The binder covered a patch of short strands and adjoining loops on a cupin domain-containing protein from the Terrabacteria group. This surface combined tyrosine, histidine and proline rings with aliphatic side chains, glycines and glutamates.

The target sequence was: MKLFRFDQQVGRKIERFDSAHATISRIMQTPGPVHIGCIHLDASGVVGYHPAVVSQLFLVVSGEGWVRGEEEERIPIAAGQAAFWIAGEGHESGTEKGMVALVIEGEGLDPDSFMPLLQV

The starting design, a helical minibinder of 66 residues, was: DLFEELRALLEIMQADPSLMRPFSKAYRRVAAELEEAVAGDPGRRRRFEEIRSEFLAFLRANFRIN

Predicted structure:
């Protein structure tokens, strides 16, 4: 499991086209097909431990919770942070108070090219 | 031979998907090593990609949640 950040502090100001007070944090780029979903975890919600069927990027957009890979340790995660699992990697996610995440699944995802690693 | 090791691990899991958990980490370690070893050799790279496609198909058949 790798952890990344895409919050405003790692973003770039948008200055073209008379833009103001706007920042973009680049997440990833891929030429291949992806499946995109949104996971809504209500209070005490868990997506139970299972292997990733393909490379998976888990982008927290609201709230906070935890993620784990094949190590049993649960790592805190919050809005503006992401987890990445490779195909076959066991993973689990959950929250106490609620969390919303976008999930991008596909081959050859490369979050490292755009997002700095999250120090834990 | 890394190709033989990778295929043997895949076949173990295909025969019994409950063995995914104990063998998945070994499979991924051998796959990463083999992917590096075949870089710059299109014929060997294509052979590796065929095995990877079989692995992804196995995962989708057995562990998809949606």
């Amino acid at each position: 499991m790798k952890l990344f950040r895409f919050d405003q502090q790692v973003g770039r100001k948008i200055e073209r086209f008379d833009s103001a007070h706007a920042t973009i944090s680049r997440i990833m780029q891929t030429p291949g097909p992806v499946h995109i979903g949104c996971i809504h975890l209500d209070a005490s919600g868990v997506v139970g431990y299972h292997p990733a069927v393909v490379s998976q990027l888990f982008l927290v957009v609201s709230g906070e919770g935890w993620v784990r890979g094949e190590e049993e340790e649960r790592i805190p995660i919050a809005a503006g942070q992401a987890a990445f699992w490779i195909a076959g990697e066991g993973h689990e996610s959950g929250t106490e108070k609620g969390m919303v995440a976008l999930v991008i699944e596909g081959e050859g995802l490369d979050p490292d090219s755009f997002m700095p690693l999250l120090q834990v | 031979d890394l190709f033989e090791e990778l295929r043997a691990l895949l076949e173990i899991m295909q025969a019994d998907p409950s063995l995914m958990r104990p063998f998945s980490k070994a499979y991924r370690r051998v796959a990463a090593e083999l992917e590096e070893a075949v870089a710059g050799d299109p014929g060997r790279r294509r052979r590796f990609e065929e095995i990877r496609s079989e692995f992804l198909a196995f995962l989708r058949a057995n562990f998809r949640i949606n």

All structures and binding outcomes were computed predictions, not measurements. Each round applied mutations to the working design, the best obtained up to that point. The starting design could not be placed reliably on the target.

In round 1, after mutation of serine 24 to tyrosine and lysine 25 to histidine, predicted affinity was lower. Both mutations put rings on binder helix 2, but with no dependable complex before or after, the loss could not be traced to a contact.

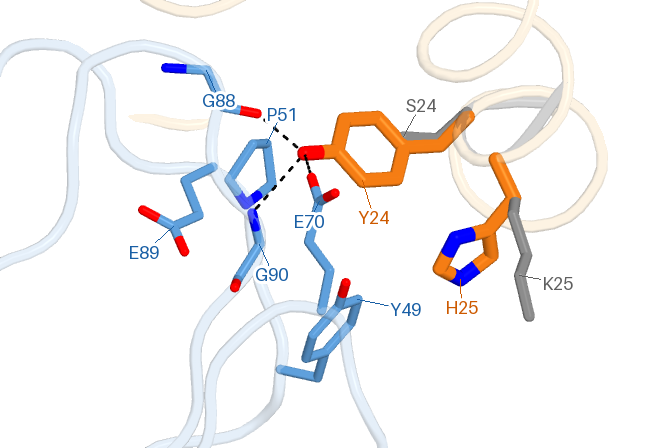
Serine 24 to tyrosine and lysine 25 to histidine are shown with the old binder overlaid on the new pose, old side chains in gray, new ones in orange, and target residues including Tyr49, Glu70 and Gly88 in blue. Each close-up shows one of several predicted models, with close polar atoms joined by dashes; the text counts only contacts that most of the models share.

The round 2 variant, leucine 59 to threonine and arginine 64 to isoleucine, was predicted to bind worse and was dropped. Helix 3 lost hydrophobic surface and the following loop lost a positive charge, while the binding mode stayed uncertain.

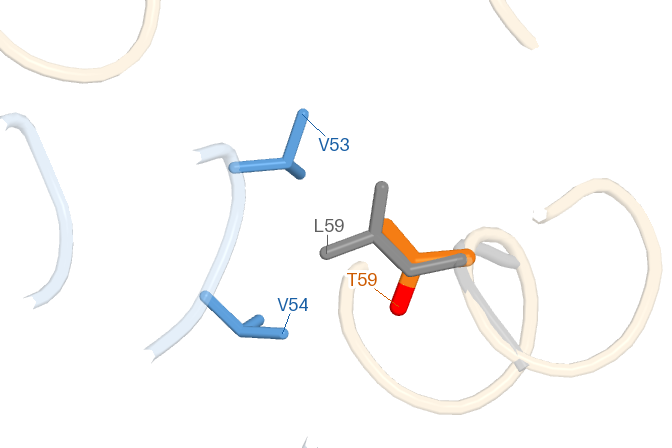
Leucine 59 to threonine is shown near target Val53 and Val54, with the old binder overlaid on the new pose.

In round 3, arginine 52 to aspartate and leucine 59 to phenylalanine were expected to leave the binder less tightly bound. They reversed a charge and added an aromatic ring on helix 3, without establishing a reliable interface.

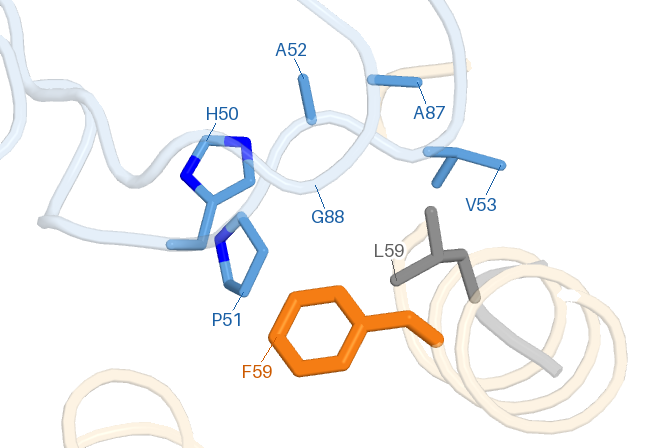
Leucine 59 to phenylalanine is shown near target Pro51, Val53 and Gly88.

In round 4, with leucine 59 to asparagine and isoleucine 65 to proline, affinity was estimated to be below that of the working design. A polar amide replaced a hydrophobic group on helix 3, and proline restricted the terminal loop. No contacts could be assigned.

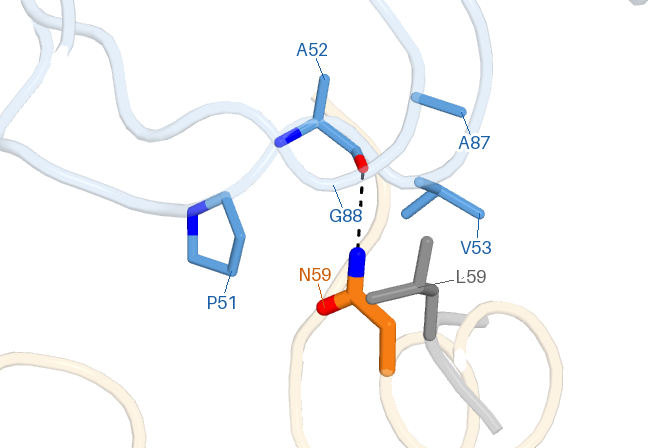
Leucine 59 to asparagine is shown near target Pro51, Val53 and Ala87.

In round 5, changing arginine 28 to lysine and phenylalanine 55 to methionine gave a weaker predicted binder. Helix 2 kept its charge but lost a guanidinium group, and helix 3 exchanged a ring for a flexible chain. The complex remained too uncertain to explain the result.

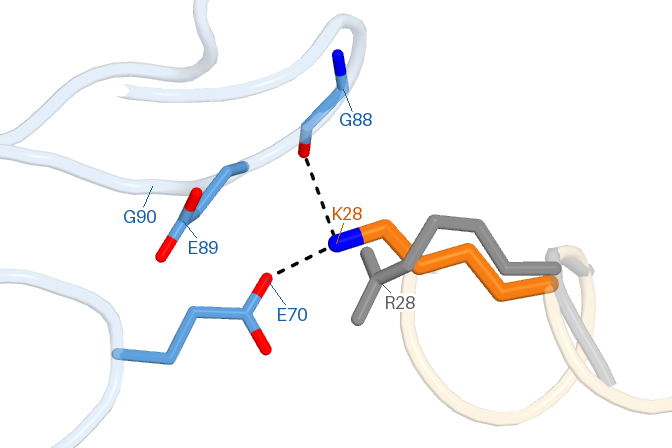
Arginine 28 to lysine is shown near target Glu70, Gly88 and Glu89, with the old binder overlaid on the new pose.

In round 6, the binder carrying serine 24 to methionine and phenylalanine 63 to tyrosine showed a computed loss of affinity against the working design. The mutations lengthened a side chain on helix 2 and added a hydroxyl on helix 3, again without a settled orientation on the target.

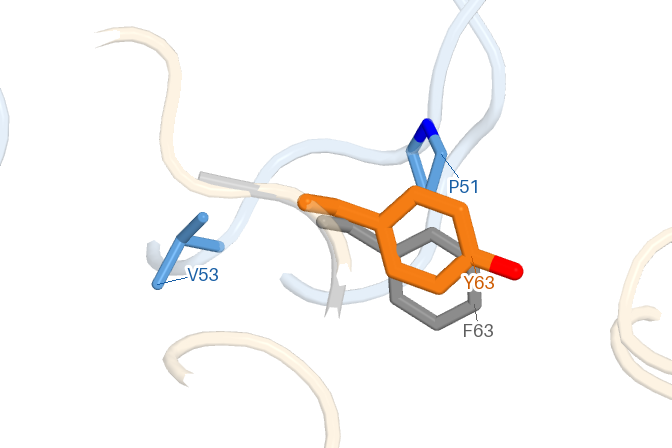
Phenylalanine 63 to tyrosine is shown near target Pro51 and Val53.

In round 7, after methionine 20 to glycine and leucine 59 to lysine, modelled affinity was lower. Helices 2 and 3 each lost a hydrophobic side chain, and glycine may have loosened helix 2, although no trustworthy complex was available to identify the cause.

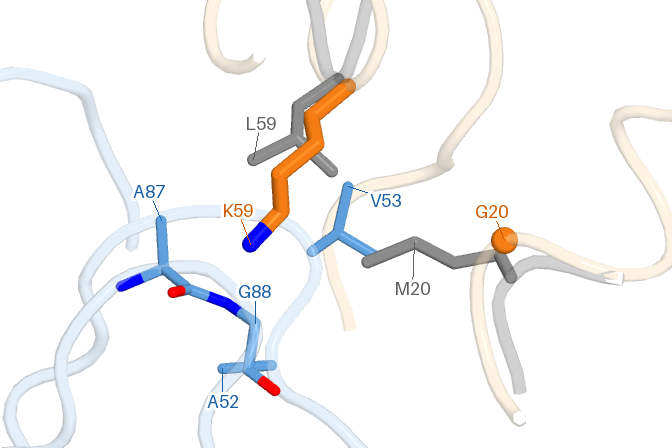
Leucine 59 to lysine and methionine 20 to glycine are shown with target Ala52, Val53, Ala87 and Gly88, the old binder overlaid on the new pose.

The round 8 variant, arginine 28 to glutamate and arginine 52 to histidine, was predicted to bind worse and was discarded, leaving the starting sequence as the working design. Losing positive charge may have suited the glutamate-bearing surface poorly, but the contacts were unresolved.

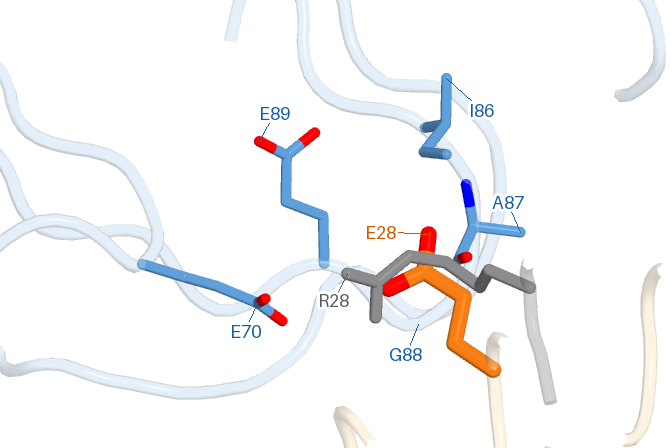
Arginine 28 to glutamate is shown near target Glu70, Ile86 and Glu89.

In round 9, methionine 20 to tryptophan and phenylalanine 55 to tryptophan were expected to make binding far tighter, and both entered the working design. The binder now adopted a well-defined position. Its Trp20, on helix 2, packed against target Tyr49, His50, Pro51 and Gly90, while its Trp55, on helix 3, rested on target Gly88. Broad indole rings plausibly suited a surface made of other rings and of backbone left accessible by glycine. The contribution of each tryptophan was not isolated.

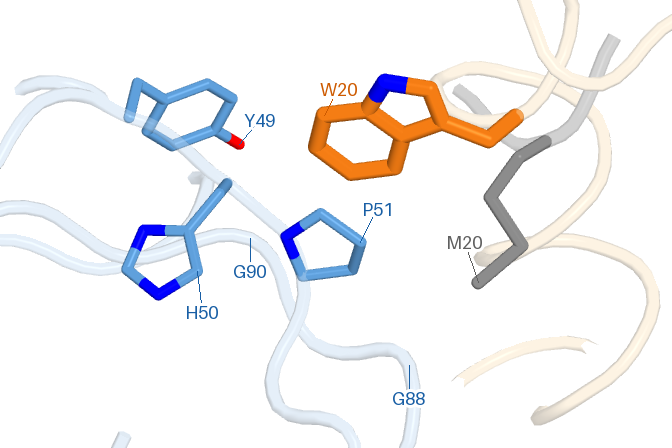
Methionine 20 to tryptophan is shown near target Tyr49, His50, Pro51 and Gly90.

In round 10, with tryptophan 20 to alanine and tryptophan 55 to phenylalanine, affinity was estimated to be far below that of the working design, and the defined binding mode disappeared. Alanine was presumably too small to span target Tyr49, His50, Pro51 and Gly90, and phenylalanine offered less surface to target Gly88. Both tryptophans were retained.

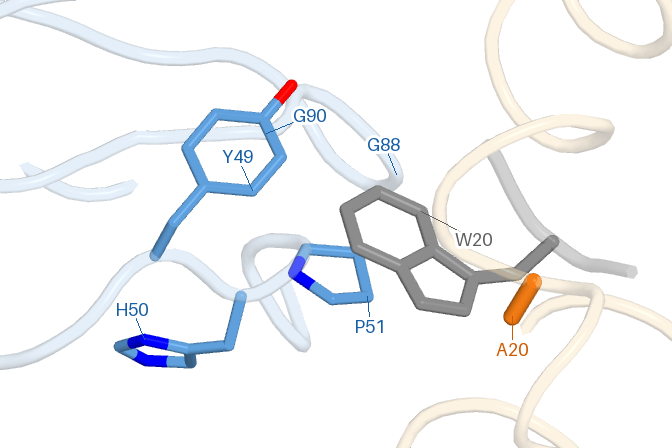
Tryptophan 20 to alanine is shown near target Tyr49, His50, Pro51 and Gly90.

In round 11, changing serine 24 to glutamine and phenylalanine 63 to serine gave a much weaker predicted binder, which was not kept. Binder Ser24 had formed a hydrogen bond to the backbone of target Gly88, and binder Phe63 had packed against target Pro51. The variant could not be positioned reliably. Glutamine may have been too long for so close an approach, consistent with the earlier tyrosine and methionine variants, but loss of the Phe63 ring was also a possible cause.

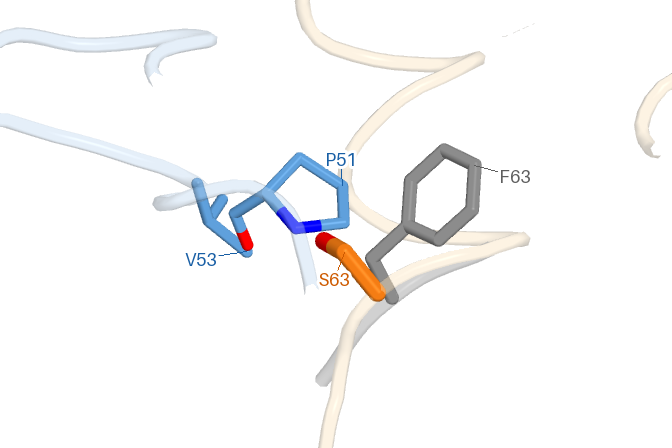
Phenylalanine 63 to serine is shown near target Pro51 and Val53.

In round 12, the binder carrying lysine 25 to alanine and arginine 28 to phenylalanine showed a large computed loss of affinity and was rejected. Binder Lys25 had only grazed target Glu70, whereas binder Arg28 had formed a salt bridge with it and lain against target Ile86, Gly88 and Glu89. Neither replacement could pair with a carboxylate, which may explain why no dependable interface remained.

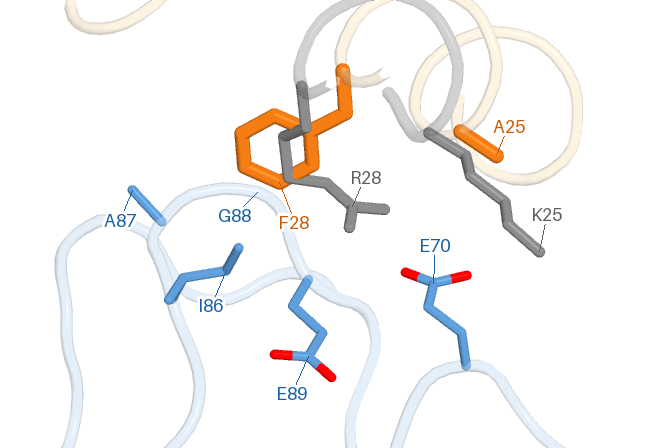
Arginine 28 to phenylalanine and lysine 25 to alanine are shown near target Glu70, Ile86 and Gly88.

In round 13, after phenylalanine 3 to leucine and leucine 56 to isoleucine, predicted affinity was lower, and the working design stood. Position 3, on helix 1, made no persistent target contact with either side chain. On helix 3, Leu56 had packed against target Glu107, but Ile56 met target Val54 instead, and the salt bridge from binder Arg52 to Glu107 was lost. Branching closer to the backbone may have shifted the local packing, though an effect of position 3 on the fold was not excluded.

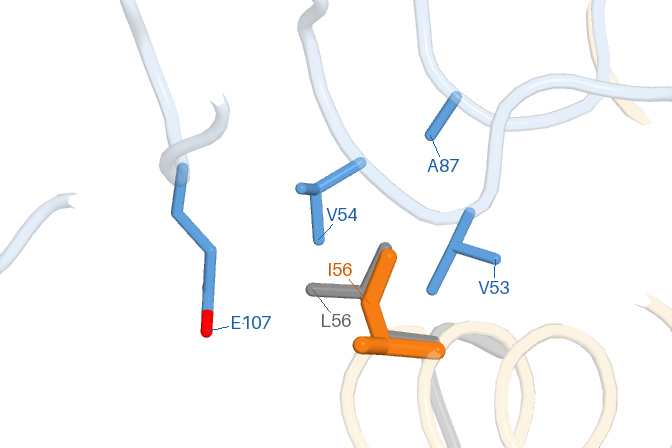
Leucine 56 to isoleucine is shown near target Val53, Val54 and Glu107.

The round 14 variant, leucine 19 to glycine and tyrosine 27 to phenylalanine, was predicted to bind better and became the working design. Neither position, one in the loop before helix 2 and one within that helix, made lasting contact with the target before or after. Elsewhere, binder Trp55 gained packing against target Ala87, while binder Leu56 lost its contact with target Glu107. A more flexible loop or removal of the hydroxyl may have let the helices settle differently, but the contacts gave no direct explanation.

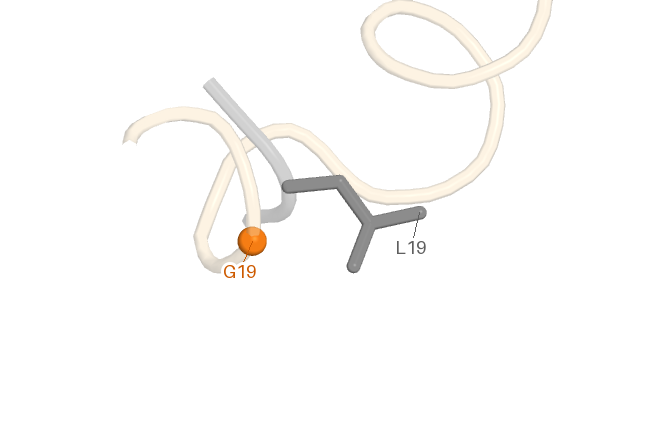
Leucine 19 to glycine is shown, with no target residue near enough to be drawn.

In round 15, arginine 21 to glutamate and arginine 64 to serine were expected to tighten binding, and both were carried forward. On helix 2, Arg21 had packed against target Tyr49; Glu21 preserved that packing and added a hydrogen bond to the same residue. Binder Lys25 also came to rest against target Glu70. These gains may have outweighed the repulsion from placing Glu21 near Glu70. Loop position 64 only brushed target Val53 in either form, and its share of the improvement was not determined.

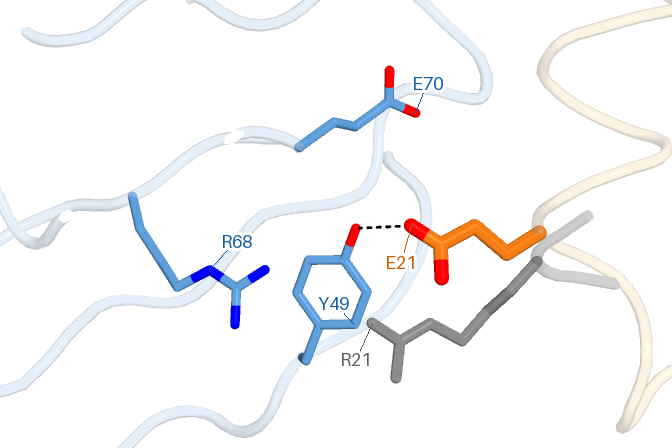
Arginine 21 to glutamate is shown near target Tyr49, Arg68 and Glu70.

In round 16, with arginine 28 to glutamate and arginine 52 to tyrosine, affinity was estimated to be far lower than that of the working design, which was retained. Binder Arg28 and Arg52 had formed salt bridges with target Glu70 and Glu107, respectively. The variant had no clear binding mode, plausibly because both charge pairs were removed and Glu28 would have faced another carboxylate.

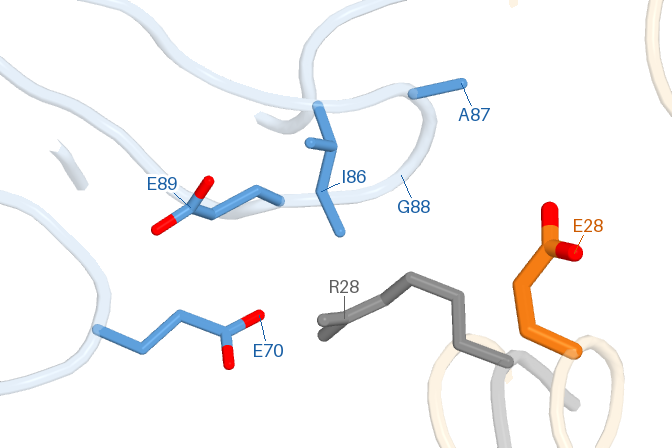
Arginine 28 to glutamate is shown near target Glu70, Ile86 and Gly88.

In round 17, changing tryptophan 20 to leucine and arginine 28 to isoleucine gave a far weaker predicted binder, which was discarded. Binder Trp20 had covered target Tyr49, His50, Pro51 and Gly90, and binder Arg28 had paired with target Glu70. Without them, the complex was again poorly defined. Aliphatic side chains apparently could not replace the combination of a broad ring and a long cation.

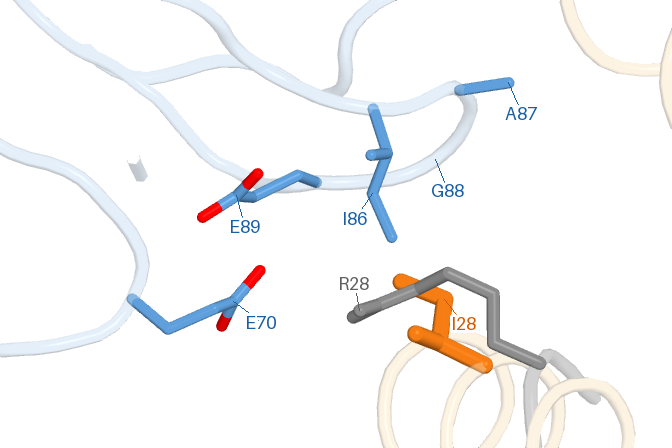
Arginine 28 to isoleucine is shown near target Glu70, Ile86 and Gly88.

The best design overall was that from round 15, which had a confidently modelled interface and was predicted to bind far better than the start. It carried leucine 19 to glycine, methionine 20 to tryptophan, arginine 21 to glutamate, tyrosine 27 to phenylalanine, phenylalanine 55 to tryptophan and arginine 64 to serine.

Its sequence was: DLFEELRALLEIMQADPSGWEPFSKAFRRVAAELEEAVAGDPGRRRRFEEIRSEWLAFLRANFSIN

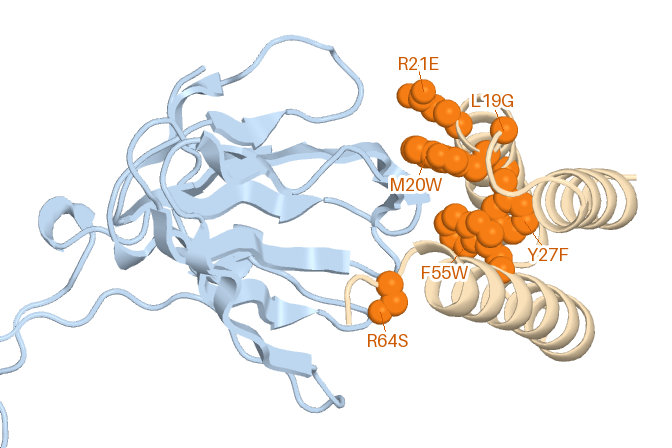
The whole final complex is shown with the target in pale blue, the binder in pale orange, and side chains differing from the start as orange spheres.

Taken together, the predictions favored an interface carried by binder helices 2 and 3, with tryptophan at position 20 over target Tyr49, His50, Pro51 and Gly90, and at position 55 over target Ala87 and Gly88. They favored arginines at binder positions 28 and 52 to pair with target Glu70 and Glu107, a small serine at 24 to reach the Gly88 backbone, and glutamate at 21 to hydrogen-bond with Tyr49. In the final complex, binder Leu59, Phe63 and Ile65 added hydrophobic cover around target His50, Pro51 and Val53, binder Lys25 lay against Glu70, and binder Leu56 again met Glu107. Binder Gly19 and Phe27 were favored as a pair, apparently through an indirect effect.

The predictions disfavored variants that shrank the tryptophans, replaced either salt-bridging arginine, enlarged Ser24, put isoleucine at position 56, substituted Leu59 or made position 63 more polar. Because every round changed two residues, these preferences for individual positions remained inferences.